The patch this antibody Fv covers is made of two helices and a short loop, and much of it is acidic. It belongs to an MTH1187 family thiamine-binding protein from a Eubacteriaceae bacterium, and the sequence may be just one domain.

Target: MALVDLTMVGRKKGGGTSVSESVAIIQKVIDDSGLKNTLYPMSTVVEGDVEEIFDLVNDMRKALIDKGYTRIETSIRIQEDN

Starting binder: VH: EVQLVESGGGLVQPGGSLRLSCAASGFSLSDYGIHWVRQAPGKGLEWVAYINTGSDSIYYADSVKGRFTISADTSKNTAYLQMNSLRAEDTAVYYCARIIEVNGNRKGALAYWGQGTLVTVSS VL: DIQMTQSPSSLSASVGDRVTITCRASQSNPPRLAWYQQKPGKAPKLLIYSATTLQSGVPSRFSGSRSGTDFTLTISSLQPEDFATYYCQQSKYIRNLTFGQGTKVEIK

Every structure and change in binding described here is computed, and none is measured. Numbering runs sequentially along each chain. Binder residues are labelled heavy or light, and unlabelled ones belong to the target.

The starting binder is our first lead. Heavy S57 and heavy Y59 hydrogen-bond to D32, while CDR-H3 and light I94 meet the loop around G34. Light R32 and light K92 form salt bridges with the acidic helix carrying D55 and D59, and light Y93 rests against S33, L56 and D59.

The first design, heavy R106->S + light R32->H, is classified by prediction as strongly affinity-reducing. In the current lead, heavy R106 makes a backbone hydrogen bond with G34, and light R32 lies against E52 and pairs with D55. The variant has no reliable pose. A short, mostly neutral histidine may be a poor substitute beside those acids, but either edit could be responsible.

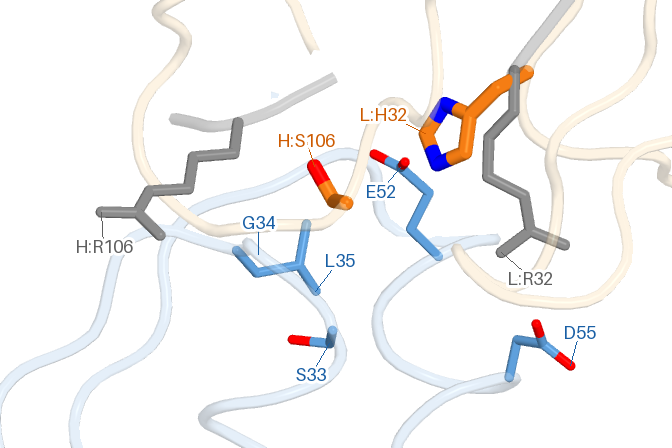
Heavy R106->S + light R32->H overlaid on the lead's pose near G34, E52 and D55, with old side chains gray, new ones orange and target residues blue. These views use one predicted model apiece and draw its polar contacts as dashes; a bond that most other predictions lack is treated as absent in the text.

If the binder is given light I94->N, it is predicted to bind worse. This CDR-L3 isoleucine sits snugly on S33 and G34, whereas asparagine only grazes that stretch. Light R32 also trades its D55 salt bridge for a hydrogen bond to the S33 backbone. A polar amide seems a poor cover for this turn.

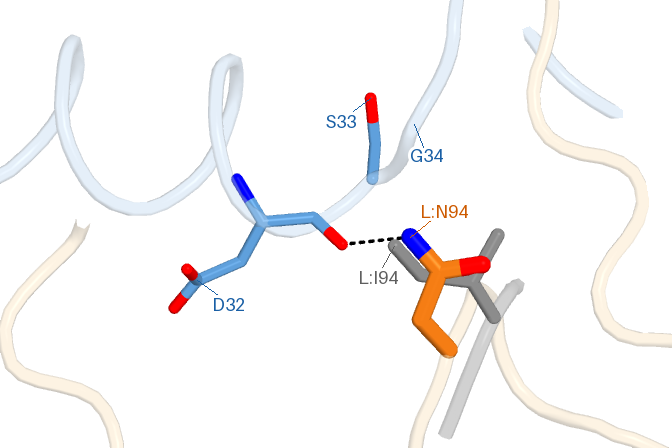
Light I94->N beside D32, S33 and G34.

Consider light I94->A, which also worsens predicted binding. No dependable pose emerges, but a lone methyl group probably cannot replace isoleucine's contact with S33 and G34.

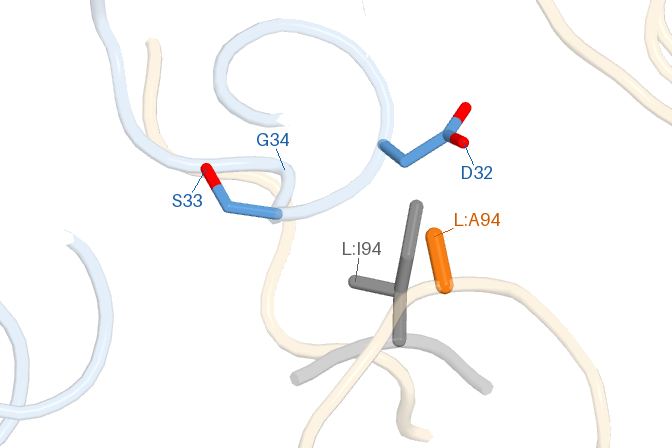
Light I94->A near D32, S33 and G34.

Light R95->K, one position along, yields a looser binder in the model. Arginine only brushes D32, while lysine settles against it and light I94 gains a backbone hydrogen bond to it. These added contacts do not explain the loss.

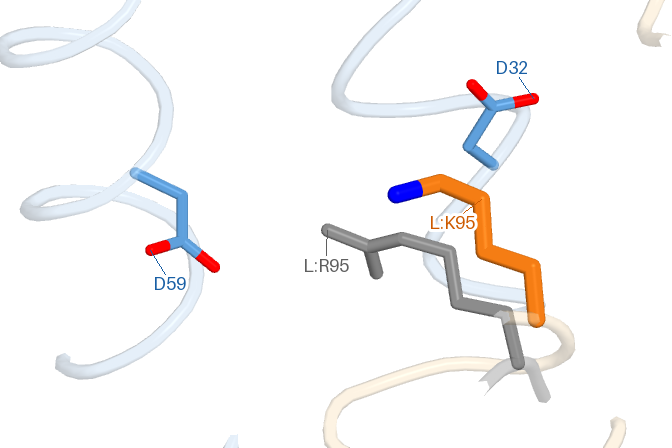
Light R95->K with D32 and D59.

With light R95->P, the predicted association deteriorates sharply, and the pose becomes uncertain. Arginine's faint touch on D32 is little to lose, so proline may instead be forcing an unsuitable backbone shape on CDR-L3.

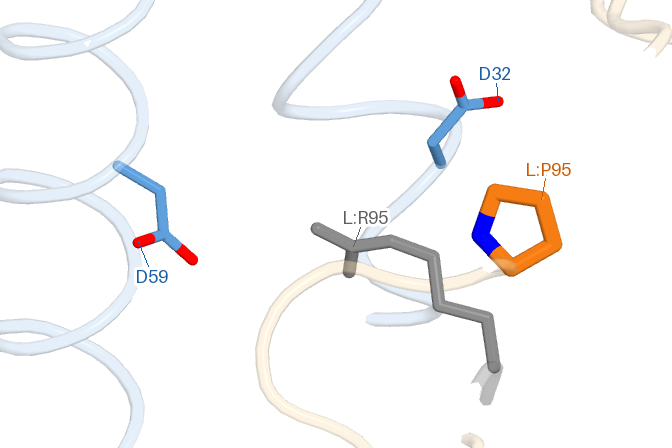
Light R95->P with D32 and D59.

The prediction classes light I94->V as affinity-neutral. Valine rests on S33 and G34 as isoleucine does, suggesting that a smaller branched hydrocarbon is enough to cover them. The current lead stays.

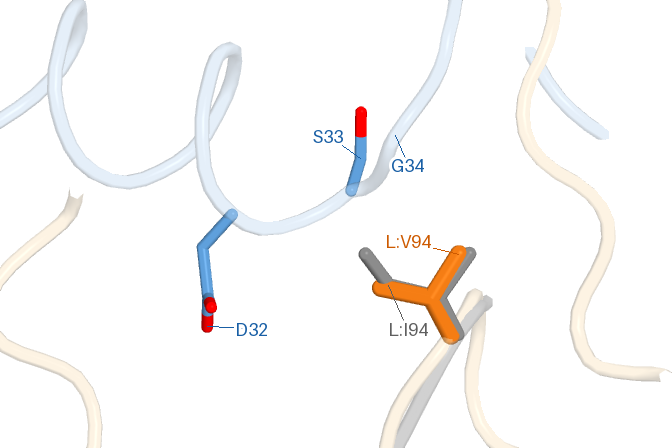
Light I94->V beside D32, S33 and G34.

Given heavy R106->E + light I94->K, the binder is expected to bind far worse. Both original residues lie against G34, and the model cannot place the variant with confidence. Glutamate brings negative charge toward an acidic target, and lysine puts a charge where hydrocarbon was. Either could hurt.

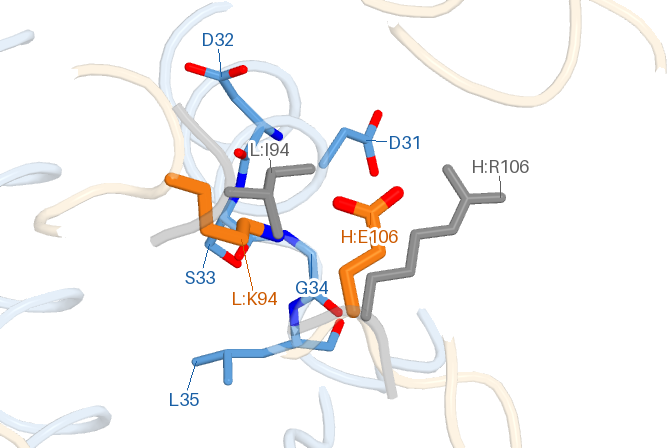
Heavy R106->E + light I94->K overlaid on the lead's pose near D32, S33 and G34.

Take heavy N105->K, which greatly weakens computed binding. This CDR-H3 asparagine hydrogen-bonds to the backbone of E47, and the lysine variant has no trustworthy pose. A compact amide may fit here in a way that a long, charged side chain cannot, especially with K36 nearby.

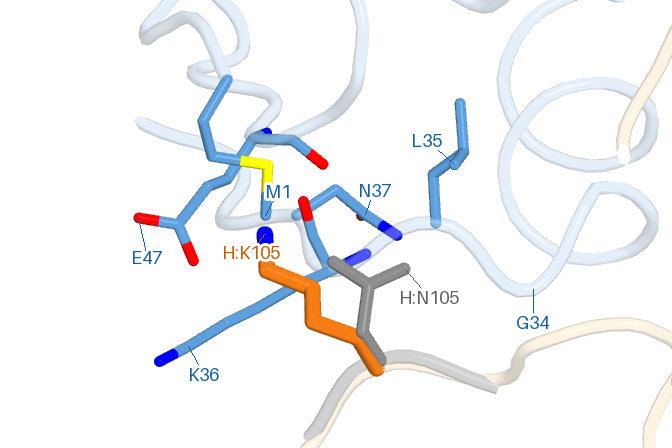
Heavy N105->K overlaid on the lead's pose near K36 and E47.

Heavy D56->N, in CDR-H2, gives a predicted binder equivalent to the current lead and is not kept. Both side chains merely skim K28, so the charge here seems to matter little.

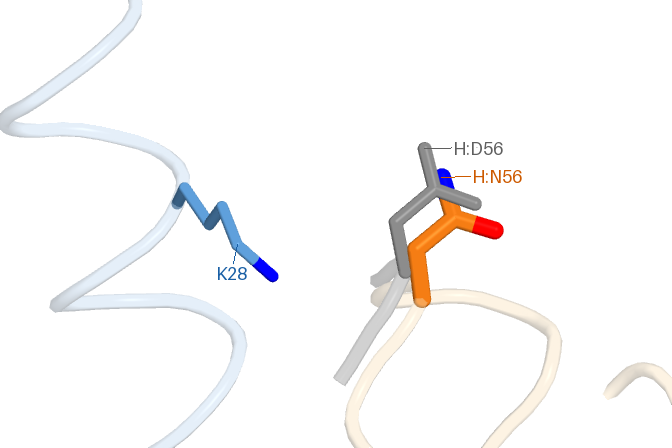
Heavy D56->N beside K28.

With light I94->L, the modelled association improves. Leucine covers the same S33 and G34, so the contacts alone do not explain the gain. It branches farther from the backbone than isoleucine or valine, which may let it fit the turn more comfortably. This design becomes the current lead.

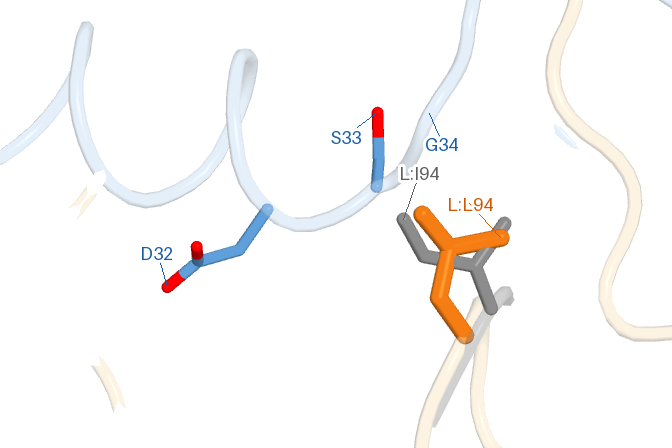
Light I94->L beside D32, S33 and G34.

Light P31->F comes out as affinity-reducing in the prediction. The CDR-L1 proline lies against E51, while phenylalanine meets E52 instead. Light P30 loses its contact with E51, and the salt bridges from light R32 to D55 and from light R66 to E51 disappear. Replacing a compact, rigid residue with a bulky one appears to unsettle its neighbours.

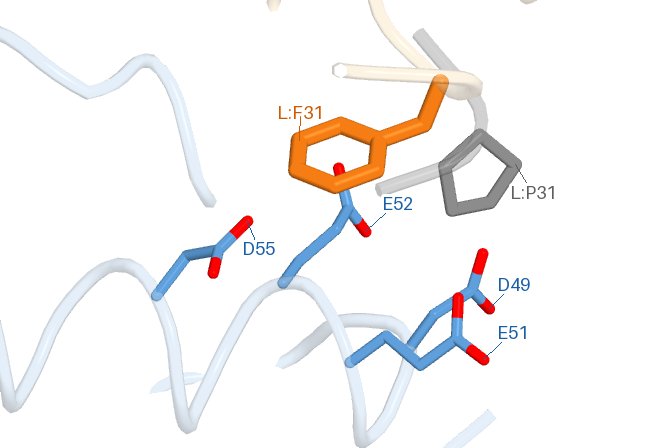
Light P31->F among D49, E51, E52 and D55.

If the current lead receives heavy I99->V + light R95->Y, it is predicted to bind better. Heavy position 99 has no lasting target contact either way, while tyrosine leans on D32, which arginine hardly reached. Light Y93 also meets D32, and heavy S55 exchanges a backbone hydrogen bond to K28 for contact with D31. Light R32 moves from D55 to the S33 backbone, and heavy N105 loses a hydrogen bond to the K36 backbone.

The aromatic ring is a plausible contributor, but lysine also reached D32 without helping, and neither edit is tested alone. Both are carried forward.

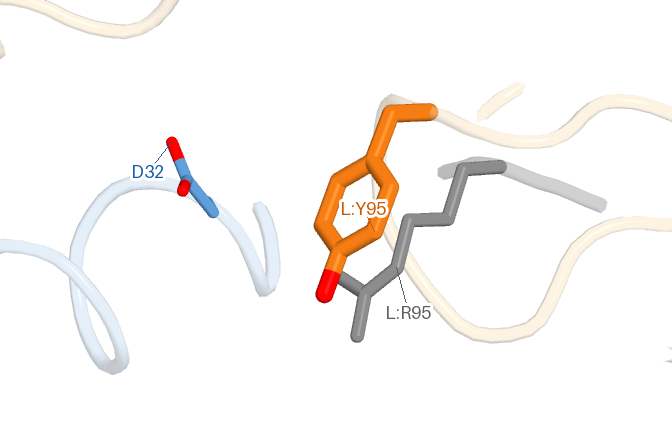
Light R95->Y beside D32.

Now consider heavy G54->K + heavy K107->Y, which improves predicted binding. Neither original residue holds a contact, and the new lysine and tyrosine only brush D31 and G34, respectively. More happens around them: heavy N52 gains a hydrogen bond to D32, heavy S55 shifts from D31 to K28, and light Y93 gives up contact with D32 and gains L56. The benefit may come from reseating the loops, though it cannot be assigned to either edit. Both join the current lead.

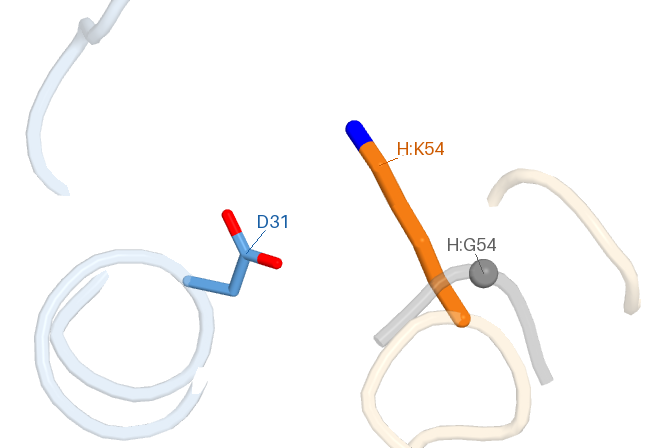
Heavy G54->K beside D31.

Heavy R106->P + light P31->F, applied to this lead, yields a much looser modelled binder. Proline still touches G34, but arginine's backbone hydrogen bond is gone, and proline has no backbone NH to offer. Phenylalanine meets D49 where light P31 met E52, while light K92 and light Y93 lose close contact with D55 and L56. The phenylalanine was already unfavorable alone, so the heavy edit's share is unclear.

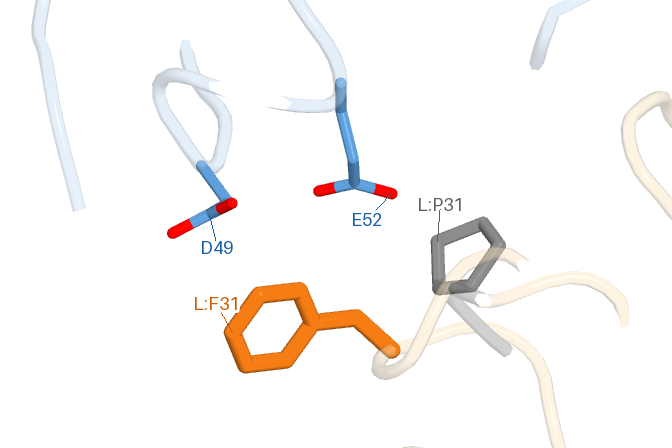
Light P31->F near D49 and E52.

With heavy S55->G + light L94->A, the computed association falls off steeply. Glycine gives up serine's contact with K28 and its hydrogen bond to D32. Alanine keeps leucine's backbone hydrogen bond to D32 but no longer covers D32 and G34. Heavy N52 loses its bond to D32, heavy Y59 its snug fit there, and light Y93 its contact with L56. New contacts from light P30 to D55 and light R32 to L35 apparently cannot compensate for this thinning around D32.

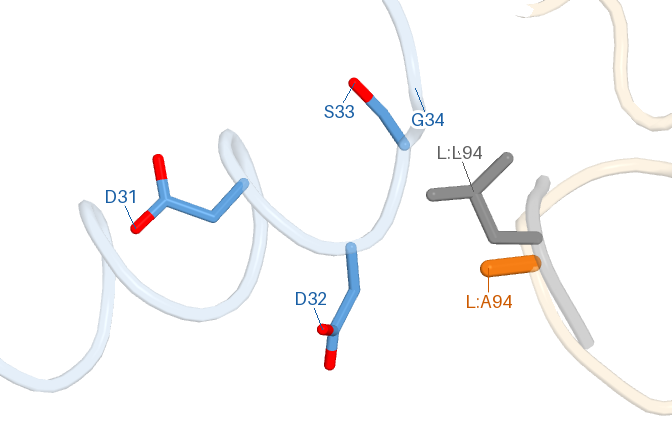
Light L94->A beside D32, S33 and G34.

Heavy N52->S + heavy S55->K is predicted to be affinity-neutral. Both positions lose their hydrogen bonds to D32, but lysine keeps the K28 contact and forms a salt bridge with D31. The gain may roughly offset the losses, and the current lead is unchanged.

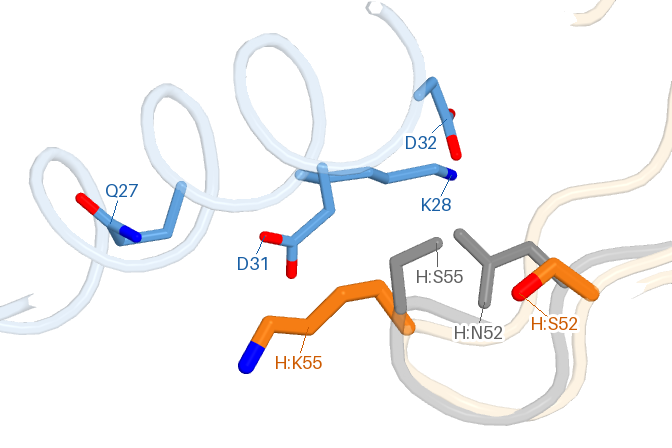
Heavy N52->S + heavy S55->K near K28, D31 and D32.

Give the binder light R32->T + light L94->K, and it is expected to bind far worse. Threonine is uncharged and probably too short to reproduce arginine's bonds to E52 and the S33 backbone, while lysine replaces the leucine covering D32 and G34. With no convincing pose and both edits made together, their effects cannot be separated.

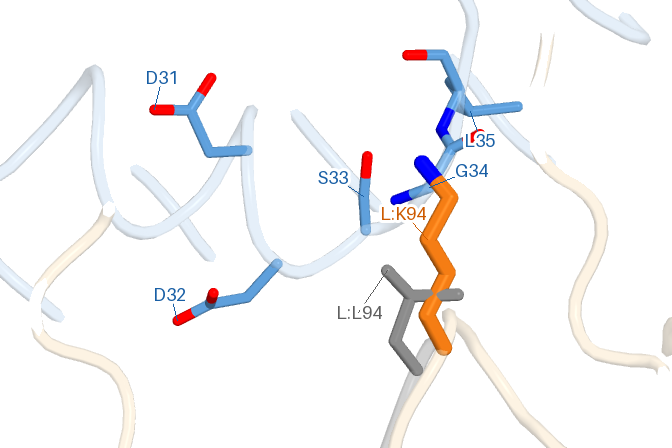
Light L94->K overlaid on the lead's pose near D32, S33 and G34.

The best design overall carries heavy G54->K + heavy I99->V + heavy K107->Y + light I94->L + light R95->Y. It is predicted to bind far better than the starting binder, with moderate confidence in the modelled interface.

Final binder: VH: EVQLVESGGGLVQPGGSLRLSCAASGFSLSDYGIHWVRQAPGKGLEWVAYINTKSDSIYYADSVKGRFTISADTSKNTAYLQMNSLRAEDTAVYYCARVIEVNGNRYGALAYWGQGTLVTVSS VL: DIQMTQSPSSLSASVGDRVTITCRASQSNPPRLAWYQQKPGKAPKLLIYSATTLQSGVPSRFSGSRSGTDFTLTISSLQPEDFATYYCQQSKYLYNLTFGQGTKVEIK

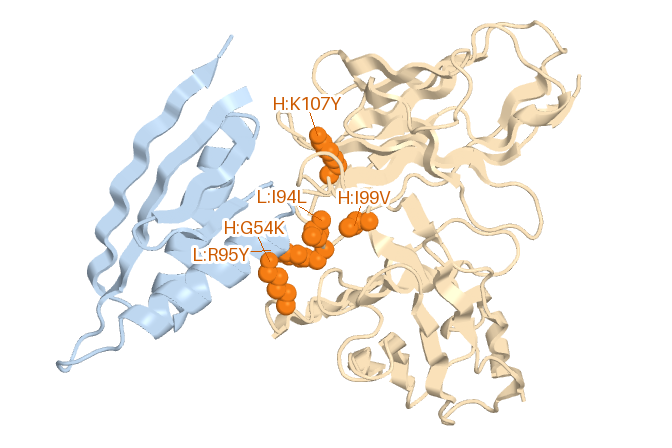
The final complex, with the target pale blue, the binder pale orange and the side chains that differ from the start as orange spheres.

The predictions favor a binder that surrounds D32 with hydrogen-bond donors, here heavy N52, S55, S57 and Y59, although some can apparently be traded for a salt bridge to D31. Over the turn from D32 to G34, they favor a branched hydrophobic residue at light 94, with leucine the best tried. Light Y95 lies alongside, and the backbone of heavy R106 bonds to G34. On the acidic helix, the favored design pairs light R32 with E52 and light K92 with D59, while light Y93 covers L56 and hydrogen-bonds to D59.

The predictions argue against a tiny or polar residue at light 94, proline or lysine at light 95, phenylalanine at light 31 and lysine at heavy 105. Replacing light R32 or heavy R106 also looks risky, though those edits are seen only in pairs. For all the target's acidity, the models favor positive charge only where it also fits.